The surface covered by this nanobody ran from a helical face of the target, with exposed aromatic side chains, to a neighbouring strand and loops bearing charged residues. The target was a polymerase beta nucleotidyltransferase domain-containing protein from Bacillales, possibly a single domain of it. All structures and binding changes here were computed, and none was measured in the lab.

Target sequence: MEENRERILMALKGIITDTLHDTDAKVYLFGSWAREEEKQSSDIDIAVESNSRISSSKWFELHDIIEESTIPYRVDIVNLEHASSALIKNVKKEGILWSGFGND

Starting nanobody: QVQLQESGGGLVQAGESLRLSCAASGGTSSPYDLGWFRQAPGKEREFVASIDLFSGKTYAMDFVKGRFTISRDNSKNTLYLQMNSLKPEDTAVYYCAAIYAVSKSGSNPRRLYWGQGTQVTVSS

The predicted pose of the binder on its target:
Amino acid sequence: MEENRERILMALKGIITDTLHDTDAKVYLFGSWAREEEKQSSDIDIAVESNSRISSSKWFELHDIIEESTIPYRVDIVNLEHASSALIKNVKKEGILWSGFGND
Amino acid sequence: QVQLQESGGGLVQAGESLRLSCAASGGTSSPYDLGWFRQAPGKEREFVASIDLFSGKTYAMDFVKGRFTISRDNSKNTLYLQMNSLKPEDTAVYYCAAIYAVSKSGSNPRRLYWGQGTQVTVSS
Repeated sequence: MEENRERILMALKGIITDTLHDTDAKVYLFGSWAREEEKQSSDIDIAVESNSRISSSKWFELHDIIEESTIPYRVDIVNLEHASSALIKNVKKEGILWSGFGND
Repeated sequence: QVQLQESGGGLVQAGESLRLSCAASGGTSSPYDLGWFRQAPGKEREFVASIDLFSGKTYAMDFVKGRFTISRDNSKNTLYLQMNSLKPEDTAVYYCAAIYAVSKSGSNPRRLYWGQGTQVTVSS
């Protein structure tokens, strides 16, 4: 479970950072996977925050690559631009920052 | 339930034009993004063009530059792909795609939806 968890998260992180490498996006893991409380049915929750608007082509690319990957869980991607203040606060408090390696 | 239905495919000669349509229904709100992908036999599905419905900004891949135009008719909730100067290498199944928000306990994650596809065949 622990080793498989790490393998899955590393694979997902690689896909997202490669896809969004040319944007100013910050990416957070949040929800049960960030709290290490995930069950076998738990979706992987990802939040994206960007000062500049991410293009529709980039959103389509991201979703398509994840869909065609071997990751065996549903990956839910939340754009923080449109999120409630409560969700933003929770992501900033308890989320694990993945973007910008060595940044923030 | 989100449903996307393509139409307008067919058999045409090289140099001719086609206009693909995609009717979107069943969503609780407007989609965030609409787009077209295509898949030729034996190849991976590839992105063609998209439109950001908030800004109206459009995007297209270089291999269709100047030839394909994506547009939307707000009054009919319909997405279009105008394909001009068609080449045999444009032969593929064309898929409408949409990104919608889904209501989920305090978050609204983005989800990708696909149509069934419409065949475009361009003969030399």

Residues are numbered sequentially along each chain, without an antibody numbering scheme. Each variant was made from the current lead, initially the starting nanobody, and compared with it.

## Variant 1: R111P

The binder's Arg111, in CDR3, formed a salt bridge with target Asp76 and lay against the like-charged Arg74. Once R111P was made, the predicted interaction was severely undermined, and the replacement was dropped. No reliable binding pose emerged. Proline cannot pair with aspartate, and it may also have distorted the backbone beside binder Arg110, which hydrogen-bonded to the target's strand at Ile77.

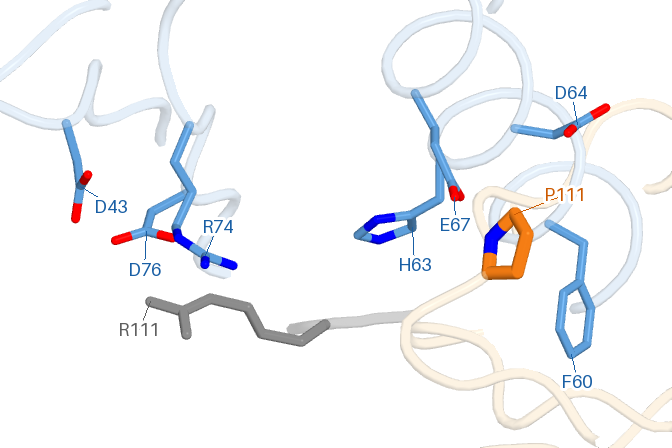
R111P laid onto the earlier pose near target Arg74 and Asp76, with the old side chain gray, the new one orange and target residues blue. The close-ups each come from a single predicted structure, whose polar contacts are dashed; the text counts only contacts that most of the models share.

## Variant 2: F54Y

Phe54, in the binder's CDR2, rested against target Arg53. Under F54Y, the predicted affinity hardly moved, and the current lead stayed. Tyrosine kept the contact, although binder Arg110 lost touch with target Trp59. Either ring can lie along an arginine, so the hydroxyl apparently added little.

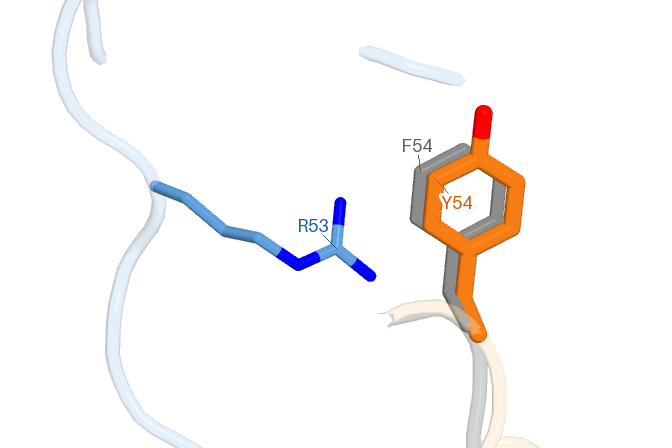
F54Y beside target Arg53.

## Variant 3: Y59L

The binder's Tyr59, also in CDR2, covered target Ser55, Ser56 and Ser57. My read on Y59L was a loss in predicted affinity, and it was not kept. Leucine reached only Ser57, suggesting that a broad ring suited this run of small side chains better.

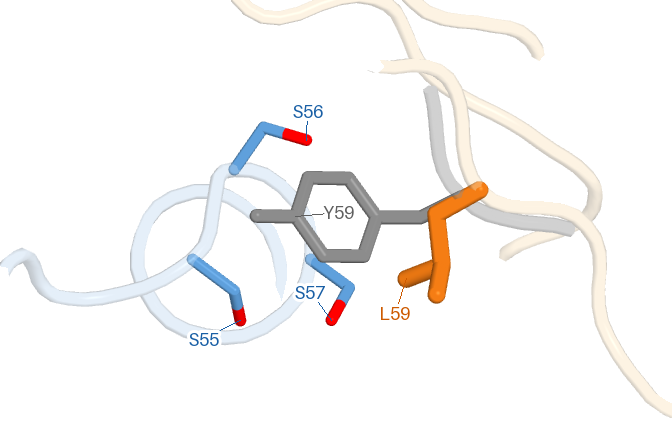
Y59L beside target Ser55, Ser56 and Ser57.

## Variant 4: K104H and R111Y

In the binder's CDR3, Lys104 made salt bridges with target Asp43, Asp45 and Asp76, the last shared with Arg111. The K104H and R111Y variant was predicted to bind far less avidly than the current lead and was set aside. Its position on the target was uncertain. Removing both positive charges probably left the acidic patch without a partner, though the two effects could not be separated.

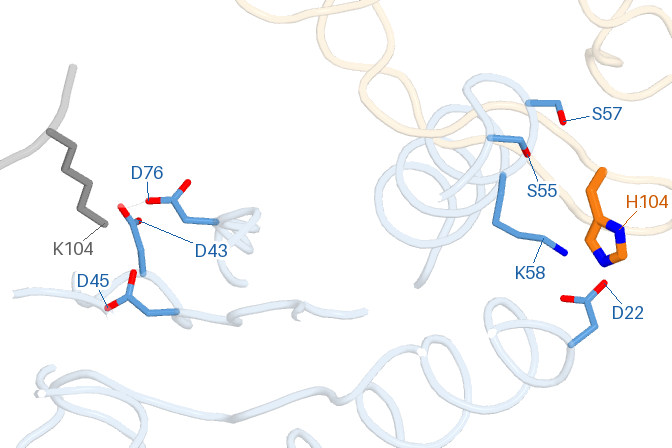
K104H laid onto the earlier pose, with target residues including Asp43, Asp45 and Asp76.

## Variant 5: G35P and L112V

The binder's Gly35, in CDR1, only grazed target Phe60, while Leu112, in CDR3, pressed against Phe60 and His63. With G35P and L112V, predicted binding went down sharply, and neither was retained. The complex could not be modelled with confidence. Proline may have strained the nanobody's fold, or the shorter valine may have fallen short of the helix.

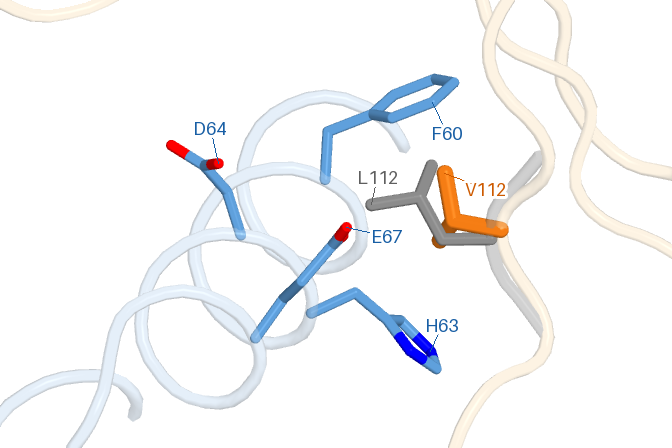
L112V laid onto the earlier pose near target Phe60 and His63.

## Variant 6: L34Y and L112Q

Leu34, in the binder's CDR1, had only marginal contact with target Phe60, and Leu112 lay against Phe60 and His63. With L34Y and L112Q, the binder was predicted to rank far below the current lead, which stood. Both new residues kept those contacts, and binder Ser50 even settled against target Ser56, so the contacts did not explain the loss. Tyrosine might have crowded the nanobody's core, or polar glutamine might have suited Phe60 poorly.

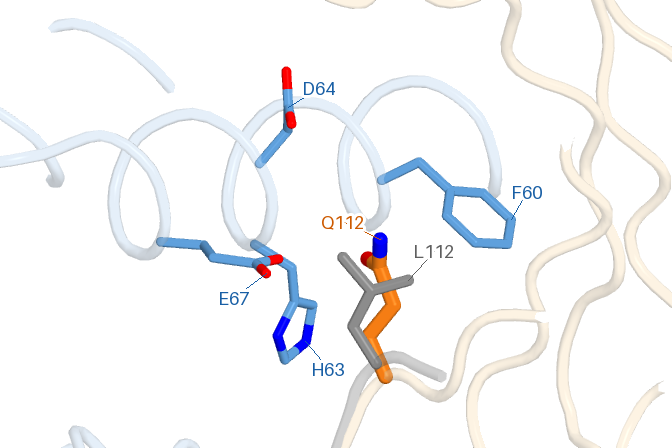
L112Q beside target Phe60 and His63.

## Variant 7: D33F

The binder's Asp33, in CDR1, sat against target Ser56 and Phe60. Once D33F was made, the predicted interaction was strengthened, and this variant became the current lead. Phenylalanine kept those neighbours and also reached Trp59, while binder Phe54 eased away from target Arg53. The gain probably came from exchanging a charge, costly to shield from water, for a ring that matched the aromatic patch.

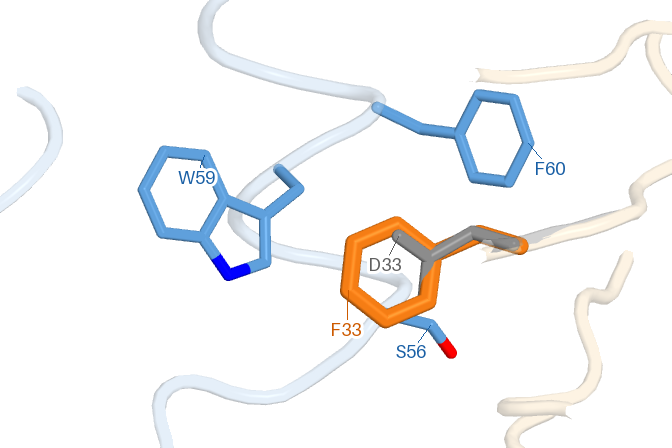
D33F beside target Ser56, Trp59 and Phe60.

## Variant 8: S107R

Ser107, in the binder's CDR3, brushed target Val78 and Leu87. Under S107R, the computed affinity stayed about level, so serine remained. Arginine reached target Phe30 and Leu87 and formed a salt bridge with Asp45, but binder Lys104 lost its own bridge to Asp45. The new pairing may simply have displaced the old.

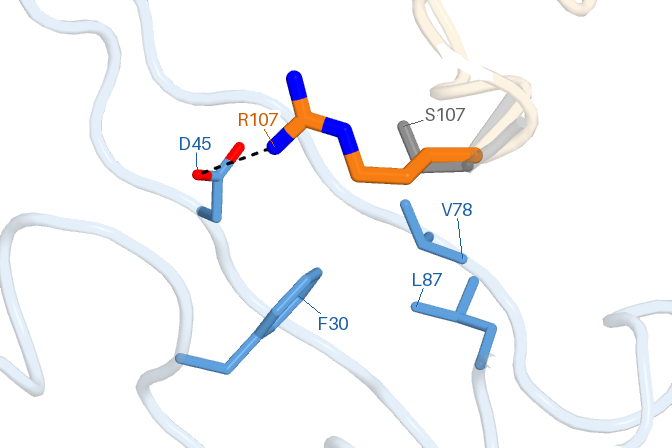
S107R among target Phe30, Asp45, Val78 and Leu87.

## Variant 9: A101E and R110Q

In the binder's CDR3, Ala101 had no steady target contact. Arg110 now touched target Asn79 and hydrogen-bonded to His82, besides its backbone bond with Ile77. My read on A101E with R110Q was a gain in predicted affinity, and both joined D33F in the current lead.

Glu101 lay against His82 and hydrogen-bonded to it. Gln110 kept the backbone bond, met Trp59 and hydrogen-bonded to His63. Elsewhere, binder Asn108 gained a hydrogen bond to the His82 backbone, while Ile99 lost contact with target His63 and Lys104 with Asp45. Giving each histidine a polar partner plausibly helped, but neither replacement was tested alone.

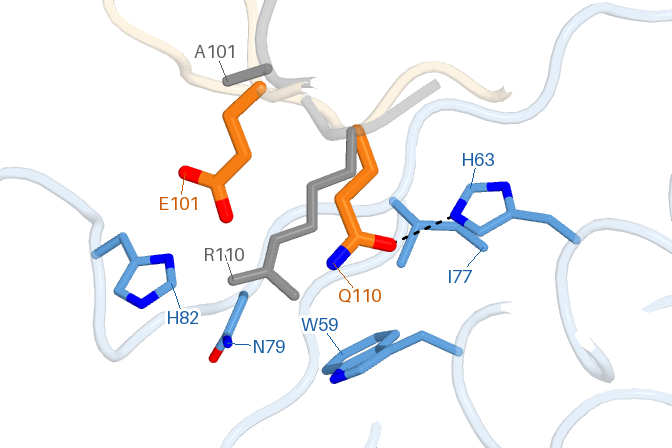
R110Q and A101E with target Trp59, His63, Ile77, Asn79 and His82.

## Variant 10: D52N and N108S

The binder's Asp52, in CDR2, formed a salt bridge with target Arg53, and Asn108 held the His82 backbone. The D52N and N108S variant was predicted to bind less avidly than the current lead and was discarded. Asn52 found no steady partner, and Ser108 only skimmed target Ile77 and Val78. Losing either polar link could have accounted for the decline.

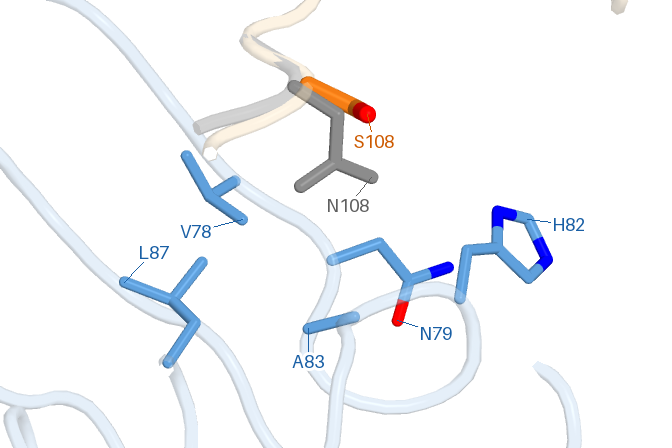
N108S near target Val78, Asn79 and His82.

## Variant 11: L34M and N108F

The binder's Leu34 lightly touched target Phe60, and Asn108 hydrogen-bonded to the His82 backbone. With L34M and N108F, predicted binding stayed put, as did the current lead. Methionine remained marginal, Phe108 merely brushed target Ile77 and Val78, and binder Ile99 regained target His63. The Asn108 hydrogen bond thus seemed dispensable, pointing tentatively to D52N as the cause of the previous loss.

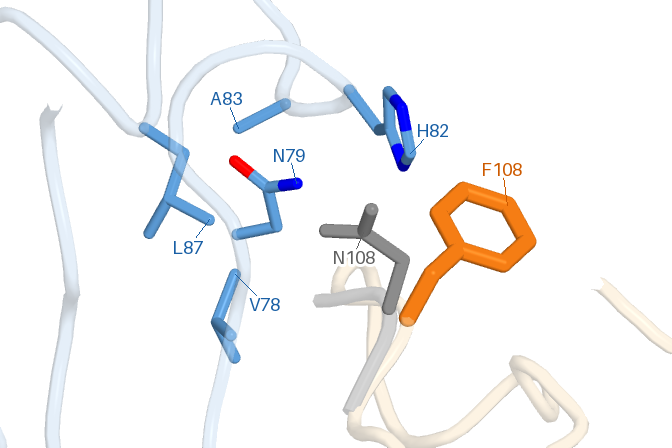
N108F near target Val78, His82 and Leu87.

## Variant 12: F33L and P109S

The binder's Phe33 contacted target Ser56, Trp59 and Phe60, while Pro109, in CDR3, rested on Asp76. With F33L and P109S, the binder was predicted to rank far below the current lead, and both were rejected. Leucine kept the same neighbours, but serine scarcely met the strand. Binder Phe37 also lost target Asp64, and Ser50 lost Phe60 and its bond to the Ser57 backbone. A smaller hydrophobic surface at 33, a looser loop at 109, or both may have unsettled the interface.

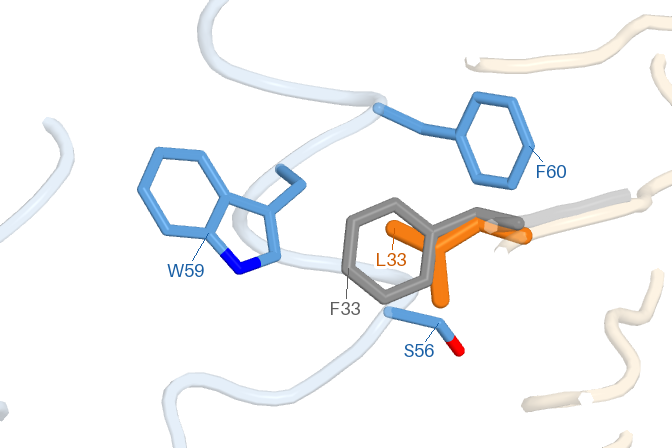
F33L beside target Ser56, Trp59 and Phe60.

## Variant 13: A98W and I99D

In the binder's CDR3, Ala98 grazed target Phe60 and Ile99 nestled against Trp59 and Phe60. Once A98W and I99D were made, the modelled interaction was badly undermined, and the pair was abandoned. No dependable arrangement of the complex was found. Aspartate would have put a charge against aromatic rings, and tryptophan may have been too bulky; either could have sufficed.

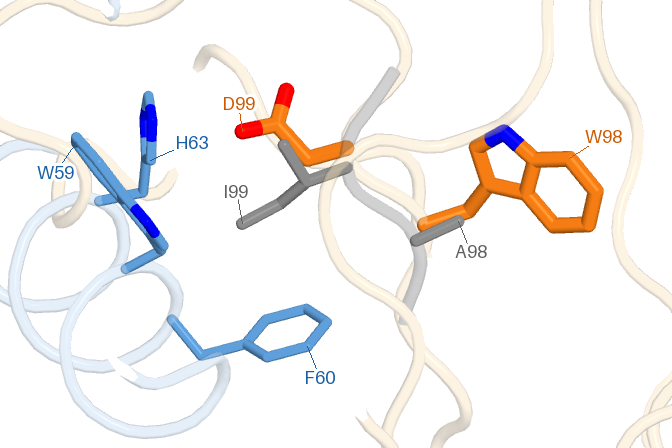
I99D and A98W laid onto the earlier pose near target Trp59, Phe60 and His63.

## Variant 14: D52N and A97D

The binder's Asp52 paired with target Arg53, and Ala97, at the base of CDR3, lay against Phe60. Under D52N and A97D, the predicted affinity moved steeply downward, leaving the current lead in place. The binder could not be placed reliably. The loss exceeded that of the earlier variant containing D52N, suggesting an added penalty for burying a charge beside Phe60.

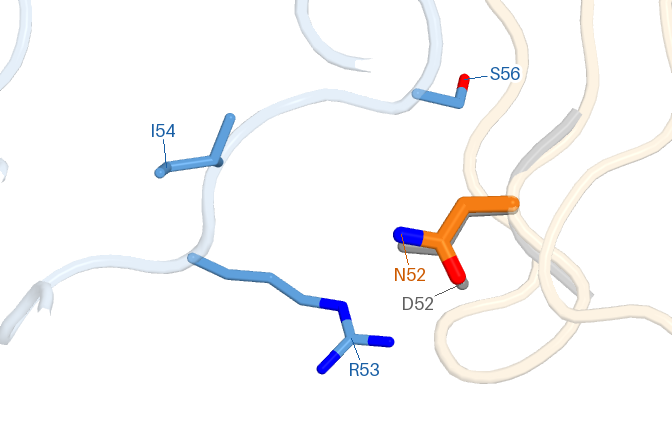
D52N laid onto the earlier pose near target Arg53, Ile54 and Ser56.

## Variant 15: F54A and P109V

The binder's Phe54 by now only brushed target Arg53, while Pro109 rested on Asp76. My read on F54A with P109V was no real difference in predicted affinity, so neither was adopted. Alanine remained peripheral and valine kept the Asp76 contact. Binder Ile99 regained target His63, and Asn108 lost its bond to His82. Apparently neither ring was essential, and a compact nonpolar side chain could serve at 109.

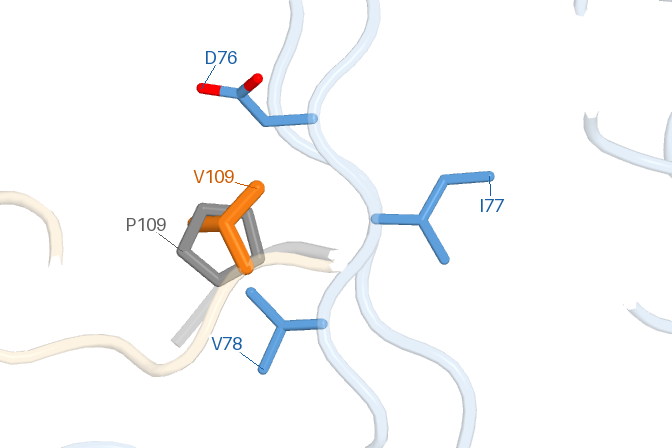
P109V beside target Asp76, Ile77 and Val78.

## Variant 16: A97Y

The binder's Ala97 sat against target Phe60. The A97Y variant was expected to bind far less avidly than the current lead and was not kept. Tyrosine hydrogen-bonded to target Ser56, but the pose shifted. Binder Phe33 and Phe47 lost Phe60, Phe37 lost Asp64, and Phe54 came against His82. The large ring probably took up the space that Phe60 needed.

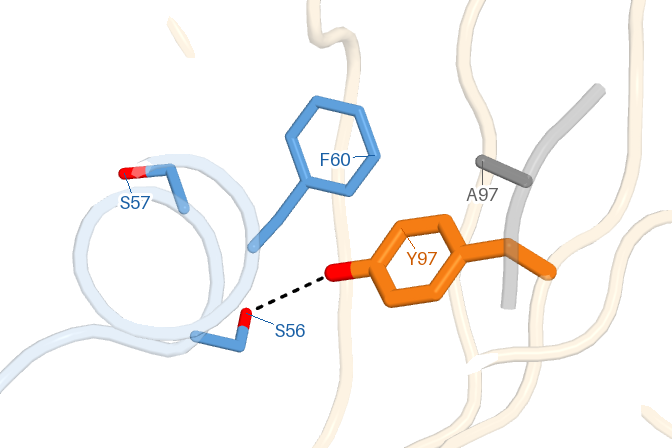
A97Y among target Ser56, Ser57 and Phe60.

## What the predictions favored

The best design overall was variant 9, carrying D33F, A101E and R110Q. It was predicted to bind far better than the starting nanobody, with a confidently modelled interface.

Final nanobody: QVQLQESGGGLVQAGESLRLSCAASGGTSSPYFLGWFRQAPGKEREFVASIDLFSGKTYAMDFVKGRFTISRDNSKNTLYLQMNSLKPEDTAVYYCAAIYEVSKSGSNPQRLYWGQGTQVTVSS

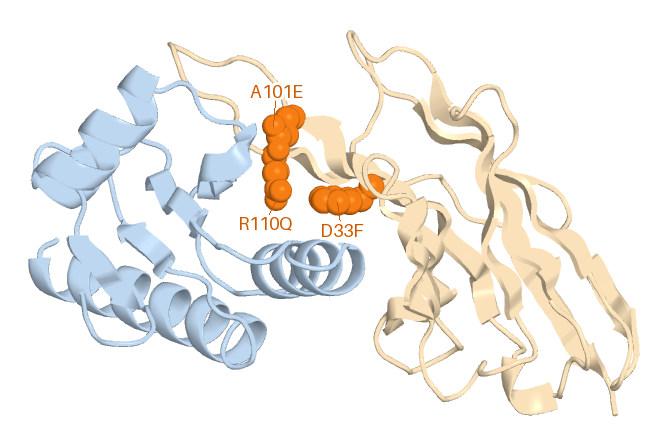
The whole final complex, with the target pale blue, the binder pale orange and side chains that differ from the start as orange spheres.

The predictions favored a hydrophobic cradle for target Phe60 and neighbouring Trp59: phenylalanine at binder position 33, Ile99 and Leu112, framework Phe37 and Phe47, and a small, uncharged residue at 97. Tyrosine was preferred over leucine at 59, beside the target's serines.

Around that centre, they favored complementary polar groups: binder Lys104 and Arg111 at the acidic patch around target Asp76, Asp52 opposite Arg53, and the Glu101 and Gln110 pair at His82 and His63, with the backbone at 110 bonded to Ile77. Framework Arg45 paired with target Asp64 and Glu68, and Trp114 with Glu67, though neither was varied.

Binder positions 54, 107 and 108 appeared more forgiving. The predictions argued against charge beside the target's aromatic rings, bulk at 97, proline at 111, and stripping away the positive charges that faced the acidic patch.